# Side-chain changes in a nanobody designed against ribonuclease VapC

The site on the bacterial ribonuclease VapC posed a problem of mixed charge. Its helices and loops placed clustered carboxylates near exposed arginines, with small nonpolar patches among them. Burying charged groups is costly unless they find partners, so a binder had to offer different chemistry to neighboring parts of one surface.

Target sequence: MSHCVLDCSAALSWVLPGESDAATDALLDTVAAAGAVAPALWPFEVANVLLMAERRGRIMPAERQQALVLLGELQIHIDGQAVARAWTDTLALAQVHRLTVYDASYLELAVRLGLPLASRDMELRSAASACGVSLSI

Starting nanobody (VHH) sequence: EVKLVESGGGLVQPGGSLRLSCAASGFTFGSYYMGWYRQTPGKQRDLVADISTRGSPNYGDSVKGRFTISRDNTKNTVYLQMNSLKPEDTAVYYCAAIRLKDLEPYYWGQGTQVTVSS

All structures and binding effects described here were computed, not measured. Residues were numbered sequentially along each chain, without an antibody numbering scheme. At each step, a script changed the working design, meaning the best nanobody so far.

## CDR2 and CDR3 against the charged surface

Step 1 changed serine 56 to methionine, proline 57 to tryptophan, asparagine 58 to glutamate and lysine 101 to asparagine. With these in the sequence, predicted affinity was lower, and they were discarded. In CDR3, Lys101 had formed salt bridges with target Asp7, Glu45 and Asp103, while the changed CDR2 residues had lain beside target Arg58. Removing a positive charge from that acidic cluster was a plausible cost, but the variant could not be placed reliably and no change was isolated.

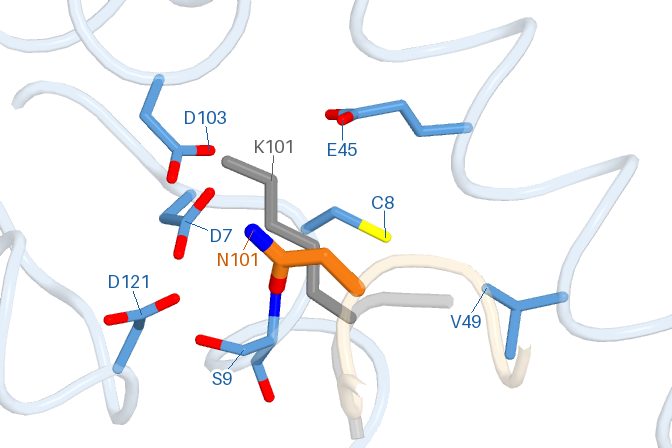
Lysine 101 to asparagine, with the old side chain in gray, the new one in orange and target residues, including Asp7, Glu45 and Asp103, in blue. Dashes in these pictures mark polar contacts in a single prediction; only those that persist from model to model count as bonds in the text.

Step 2 changed tyrosine 32 to histidine, arginine 54 to threonine, proline 57 to tyrosine and glutamate 104 to glutamine. The variant was predicted to bind worse and was dropped. Binder Arg54 had paired with target Asp21, binder Glu104 with target Arg56, and binder Tyr32 had hydrogen-bonded to target Glu123. No dependable complex emerged, although neutral threonine and glutamine could not have preserved the salt bridges.

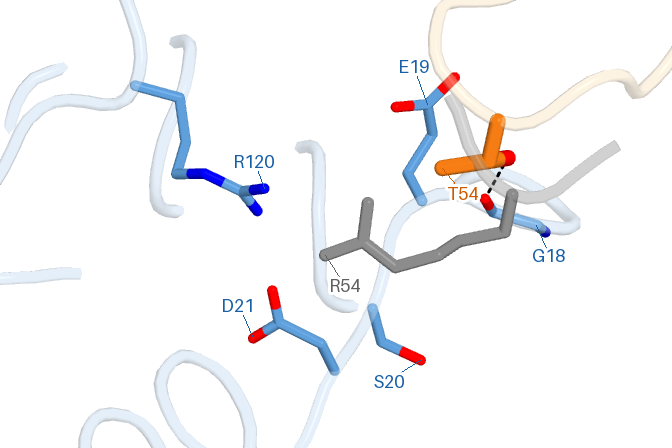
Arginine 54 to threonine, beside target Gly18, Glu19, Asp21 and Arg120.

Step 3, lysine 101 to arginine, was classed computationally as affinity-preserving, and lysine stayed. Arginine kept the salt bridges to target Asp7, Glu45 and Asp103, resting against Glu45 where lysine had rested against Asp7 and Cys8. Elsewhere, binder Tyr32 lost its hydrogen bond to target Glu123. The acidic cluster appeared to accept either long, positive side chain.

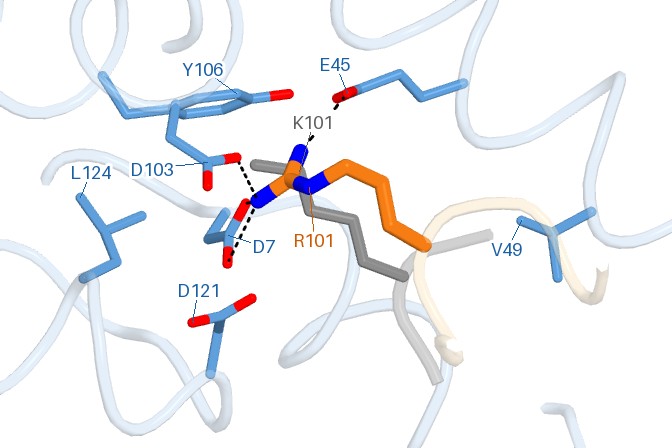
Lysine 101 to arginine, among target Asp7, Glu45, Asp103 and Asp121.

Step 4 changed leucine 100 and glutamate 104 to glycine. Once both were present, computed affinity fell, and neither was kept. Leu100 had lain against target Ser9 and Glu19, and Glu104 had paired with target Arg56. Glycine removed those side chains and may have loosened CDR3, though the resulting binding geometry was uncertain.

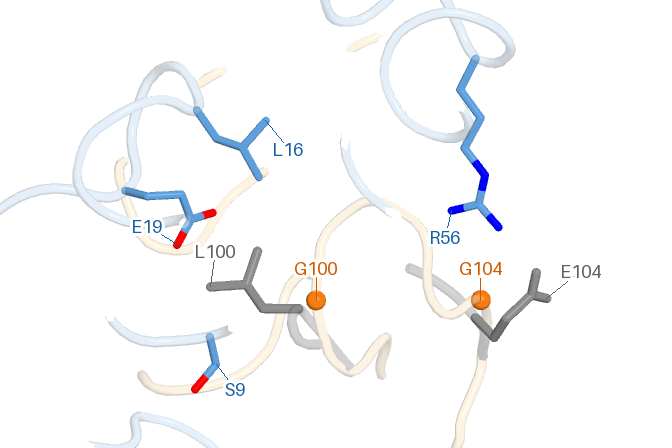
Leucine 100 and glutamate 104 to glycine, with the variant superimposed on the earlier pose near target Ser9, Leu16, Glu19 and Arg56.

Step 5, isoleucine 98 to leucine, gave a variant expected to bind about equally, so isoleucine remained. Ile98 had only grazed target Arg56. Leucine's contacts could not be assigned, but an exchange of similar nonpolar side chains at a marginal contact plausibly mattered little.

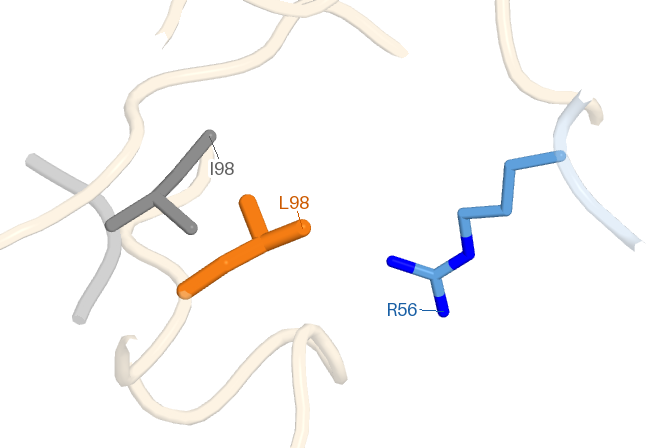
Isoleucine 98 to leucine, beside target Arg56.

Step 6 changed leucine 100 to histidine, lysine 101 to valine, aspartate 102 to valine and glutamate 104 to histidine. The prediction marked the set as affinity-lowering, and it was rejected. It removed the charges that had engaged the target's acidic cluster and Arg56, whereas binder Asp102 had merely brushed target Val49 and Met52. Lost charge pairing was a reasonable inference, with no trustworthy structure to confirm it.

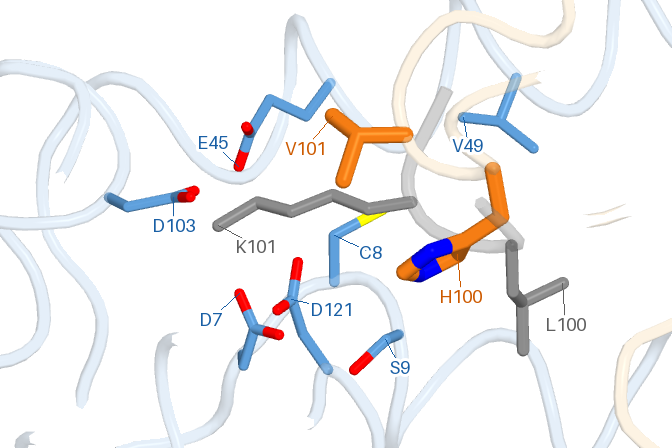
Lysine 101 to valine and leucine 100 to histidine, near target Asp7, Ser9, Glu45 and Asp103.

Step 7 changed threonine 28 to lysine, arginine 54 to serine, serine 56 to lysine and arginine 99 to asparagine. With these in place, modelled affinity was lower, and the working design stood. Thr28 had contacted target Met122, Arg54 had paired with target Asp21, and Arg99 with target Asp103 and Asp121. The new arrangement was unresolved, but lost salt bridges or repulsion between Lys56 and target Arg58 could have contributed.

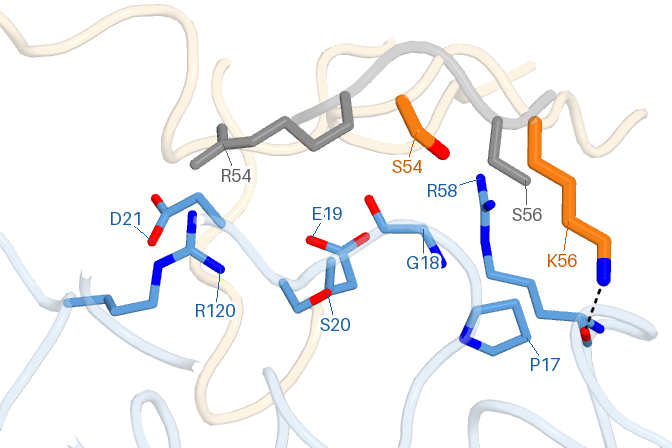
Arginine 54 to serine and serine 56 to lysine, near target Gly18, Asp21, Arg58 and Arg120.

## CDR2 beside target Arg56 and Arg58

Step 8, asparagine 58 to leucine, produced a variant predicted to bind about as well, which was not adopted. Asn58 had hydrogen-bonded to the backbone of target Arg56 and leaned on target Arg58. A leucine side chain could not supply that bond, suggesting it was dispensable, although the model gave no firm placement.

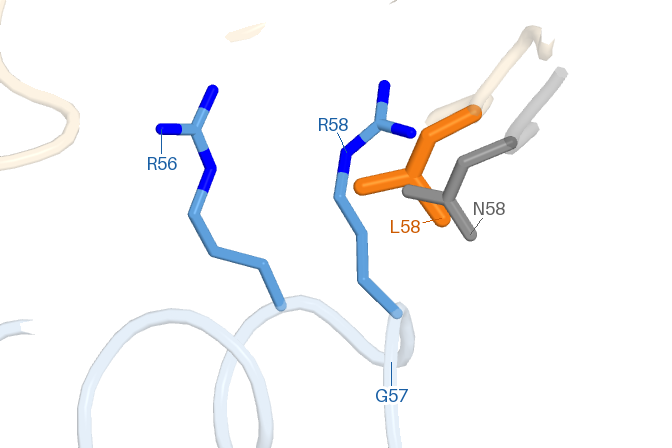
Asparagine 58 to leucine, beside target Arg56, Gly57 and Arg58.

Step 9, proline 57 to methionine, was computed to preserve affinity, and proline was retained. Pro57 had made only glancing contact with target Arg58. Methionine's position was uncertain, but the result was consistent with a peripheral role.

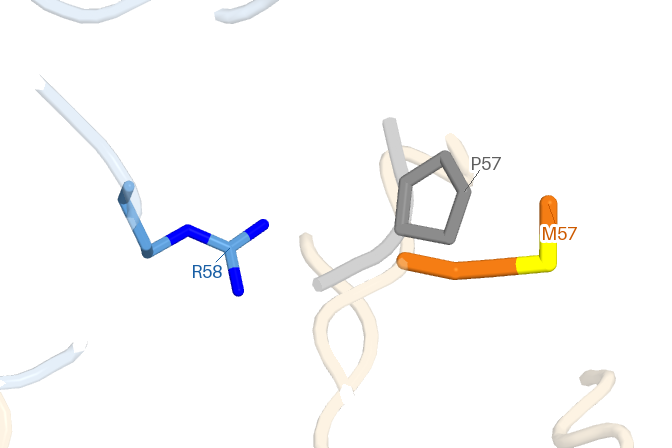
Proline 57 to methionine, beside target Arg58.

Step 10 changed aspartate 50 to histidine. With histidine in the sequence, predicted affinity dropped, so aspartate stayed. Asp50 had engaged target Arg58 through a salt bridge and a backbone hydrogen bond. Although no reliable complex was obtained, this isolated change suggested that a small carboxylate suited the arginine better than a bulkier, largely neutral ring.

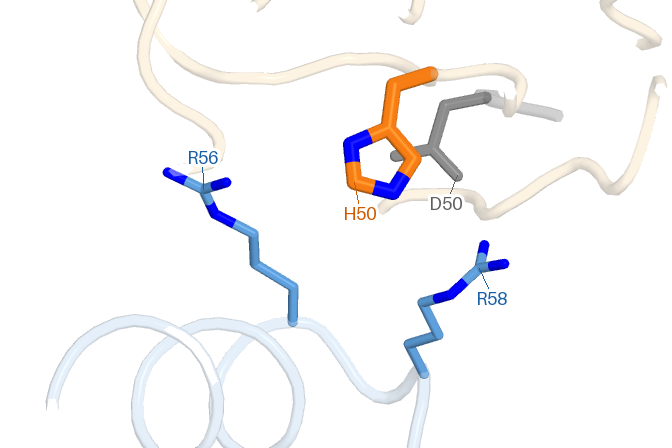
Aspartate 50 to histidine, beside target Arg56 and Arg58.

## CDR1 and CDR3 around target Asp121 to Glu123

Step 11 changed tyrosine 107 to histidine. The variant was predicted to bind better and became the working design. Tyr107 had hydrogen-bonded to target Glu123, whereas histidine made no persistent contact. Elsewhere, binder Ser52 and Thr53 gained hydrogen bonds to target Glu19 and Arg120, respectively, and binder Lys101 settled against target Asp103. The local contacts did not explain the gain, which may have reflected a wider adjustment.

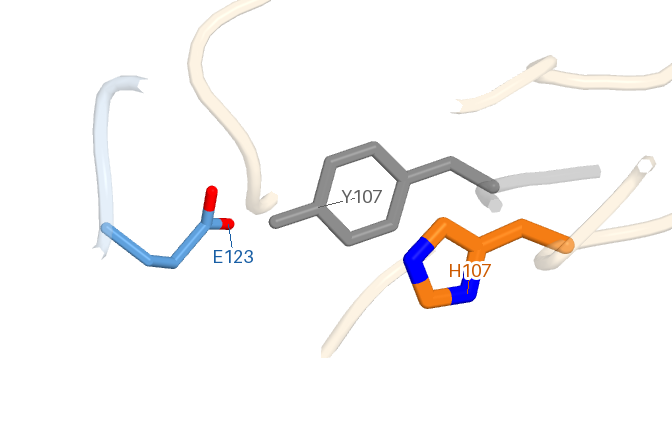
Tyrosine 107 to histidine, beside target Glu123.

Step 12 changed serine 31 to asparagine and arginine 99 to phenylalanine. The pair was computed to enhance affinity and was carried forward. Ser31 had simply rested on target Met122. Asn31 kept that contact and added hydrogen bonds to target Asp121, Glu123 and the Met122 backbone, as its longer amide allowed. Phe99 gave up the salt bridges to target Asp103 and Asp121, while binder Lys101 gained one to Asp121, and binder Thr28 replaced Tyr32 in bonding to Glu123. This network may have outweighed the losses, but neither change was tested alone.

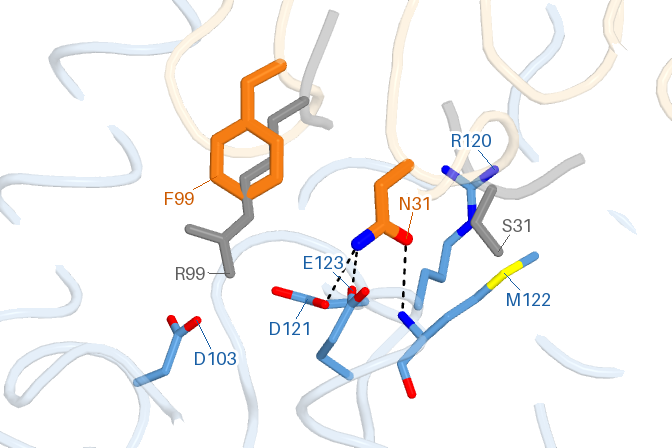
Serine 31 to asparagine and arginine 99 to phenylalanine, near target Asp103, Asp121, Met122 and Glu123.

Step 13 changed asparagine 31 to serine, leucine 100 to isoleucine, lysine 101 to arginine and aspartate 102 to serine. Once these were introduced, expected affinity was lower, and they were set aside. Ile100 fitted against target Ser9, Arg120 and Asp121, Arg101 paired with the acidic cluster, and the Ser102 backbone bonded to target Asn48. Ser31, however, lacked asparagine's hydrogen bonds. That loss was a likely contributor, particularly as arginine at binder position 101 had earlier been tolerated.

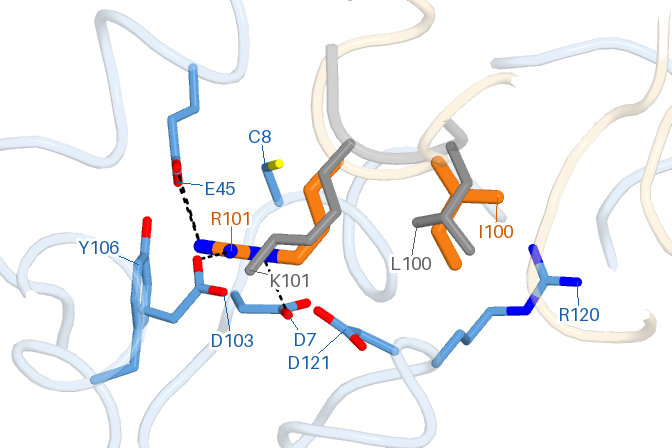
Lysine 101 to arginine and leucine 100 to isoleucine, among target Asp7, Glu45, Asp103, Arg120 and Asp121.

## The CDR2 turn and the flanks of CDR3

Step 14 changed serine 56 to glycine, phenylalanine 99 to histidine, aspartate 102 to serine and histidine 107 back to tyrosine. This variant was modelled as binding better and replaced the working design. Gly56 kept the backbone hydrogen bond to target Arg58 but shed serine's contacts with target Pro17 and Gly18. The Ser102 backbone bonded to target Asn48, His99 scarcely reached target Asp121, and Tyr107 had no stable partner. Binder Asp50 gained a salt bridge to target Arg56, while binder Asn31 and Lys101 lost bonds to target Glu123 and Asp121, respectively. Glycine may have eased the CDR2 turn, but the benefit could be assigned only to the set.

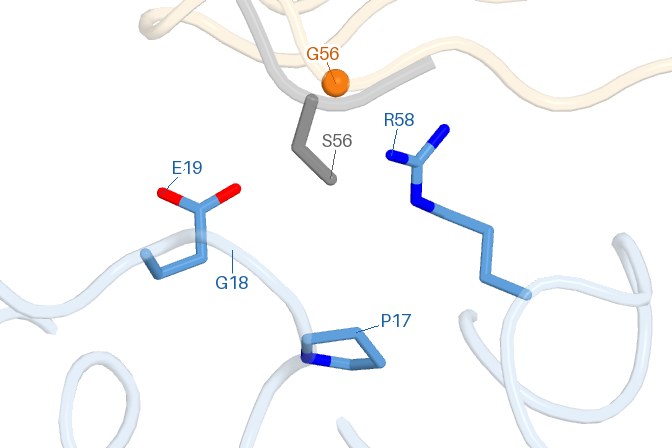
Serine 56 to glycine, beside target Pro17, Gly18, Glu19 and Arg58.

Step 15, binder tyrosine 106 to aspartate, was predicted to be affinity-enhancing and was kept. Neither residue touched the target consistently, and the only added contact was between binder Lys101 and target Ser9. Direct contacts left the result unexplained, although an effect on CDR3 shape or longer-range electrostatics was possible.

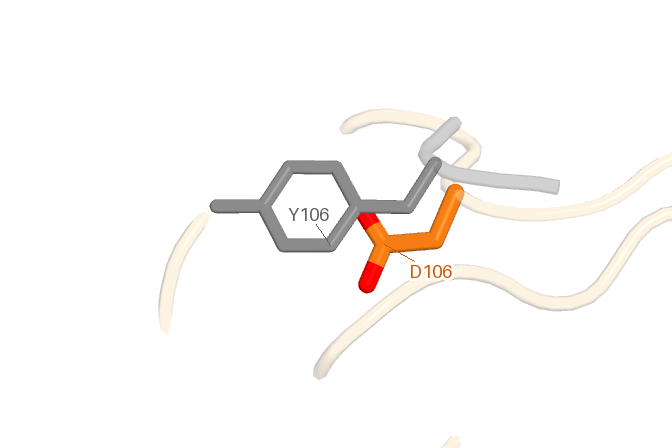
Binder tyrosine 106 to aspartate, with no target residue near enough to be drawn.

Step 16 changed threonine 28 to leucine, isoleucine 98 to glutamate, leucine 103 to lysine and glutamate 104 to arginine. With these in the sequence, predicted affinity was far lower, and they were discarded. Lys103 lost leucine's packing against target Val49, Ala53 and Arg56, Arg104 lost glutamate's contact with target Met52, and Leu28 lost the hydrogen bond to target Glu123. Glu98 formed a salt bridge with target Arg56, but binder Tyr37 and Asp50 lost their bonds to that arginine. Placing positive charges against a nonpolar patch bordered by arginine was probably unfavorable, although the individual costs were not separable.

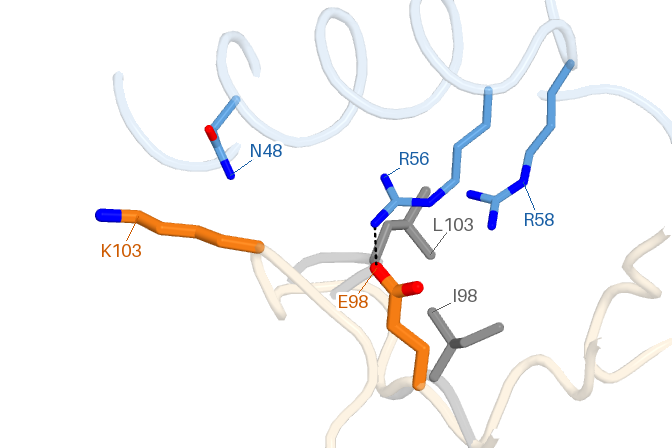
Leucine 103 to lysine and isoleucine 98 to glutamate, with the previous binder superimposed on the new pose near target Asn48, Arg56 and Arg58.

## The interface as a whole

The best design came from step 15 and was predicted to bind far better than the starting nanobody, with a confidently modelled interface. It carried serine 31 to asparagine, serine 56 to glycine, arginine 99 to histidine, aspartate 102 to serine and tyrosine 106 to aspartate.

Final sequence: EVKLVESGGGLVQPGGSLRLSCAASGFTFGNYYMGWYRQTPGKQRDLVADISTRGGPNYGDSVKGRFTISRDNTKNTVYLQMNSLKPEDTAVYYCAAIHLKSLEPDYWGQGTQVTVSS

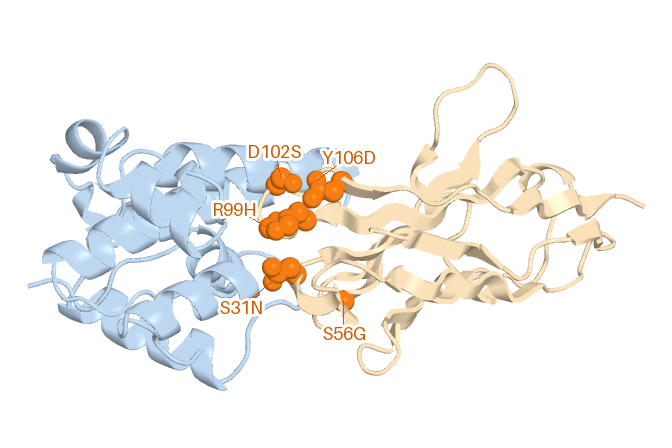
The final complex, with the target in pale blue, the binder in pale orange and side chains that differ from the start as orange spheres.

The predictions favored a binder that matched each patch separately. At binder position 101, this meant a long positive side chain, with the final lysine pairing with target Asp7, Asp103 and Asp121. At position 50, it meant a carboxylate facing target Arg56 and Arg58. Evidence from combined changes also supported an amide at binder position 31 beside target Asp121 and Met122, a nonpolar side chain at 103 against target Val49 and Ala53, and arginine at 54 near target Asp21. Hydroxyl-bearing binder residues completed the modelled interface: Thr28 bonded to target Glu123, Tyr33 and Ser52 to target Glu19, and Tyr37 to target Arg56.

Binder positions 57, 58 and 98 tolerated the single changes tried, position 99 did not require arginine once Asn31 was present, and aspartate was preferred to tyrosine at 106 without a steady contact. The predictions disfavored histidine in place of binder Asp50, along with combinations that removed the charge at 54 or 101, stripped CDR3 side chains to glycine, or put positive charges at 103 and 104.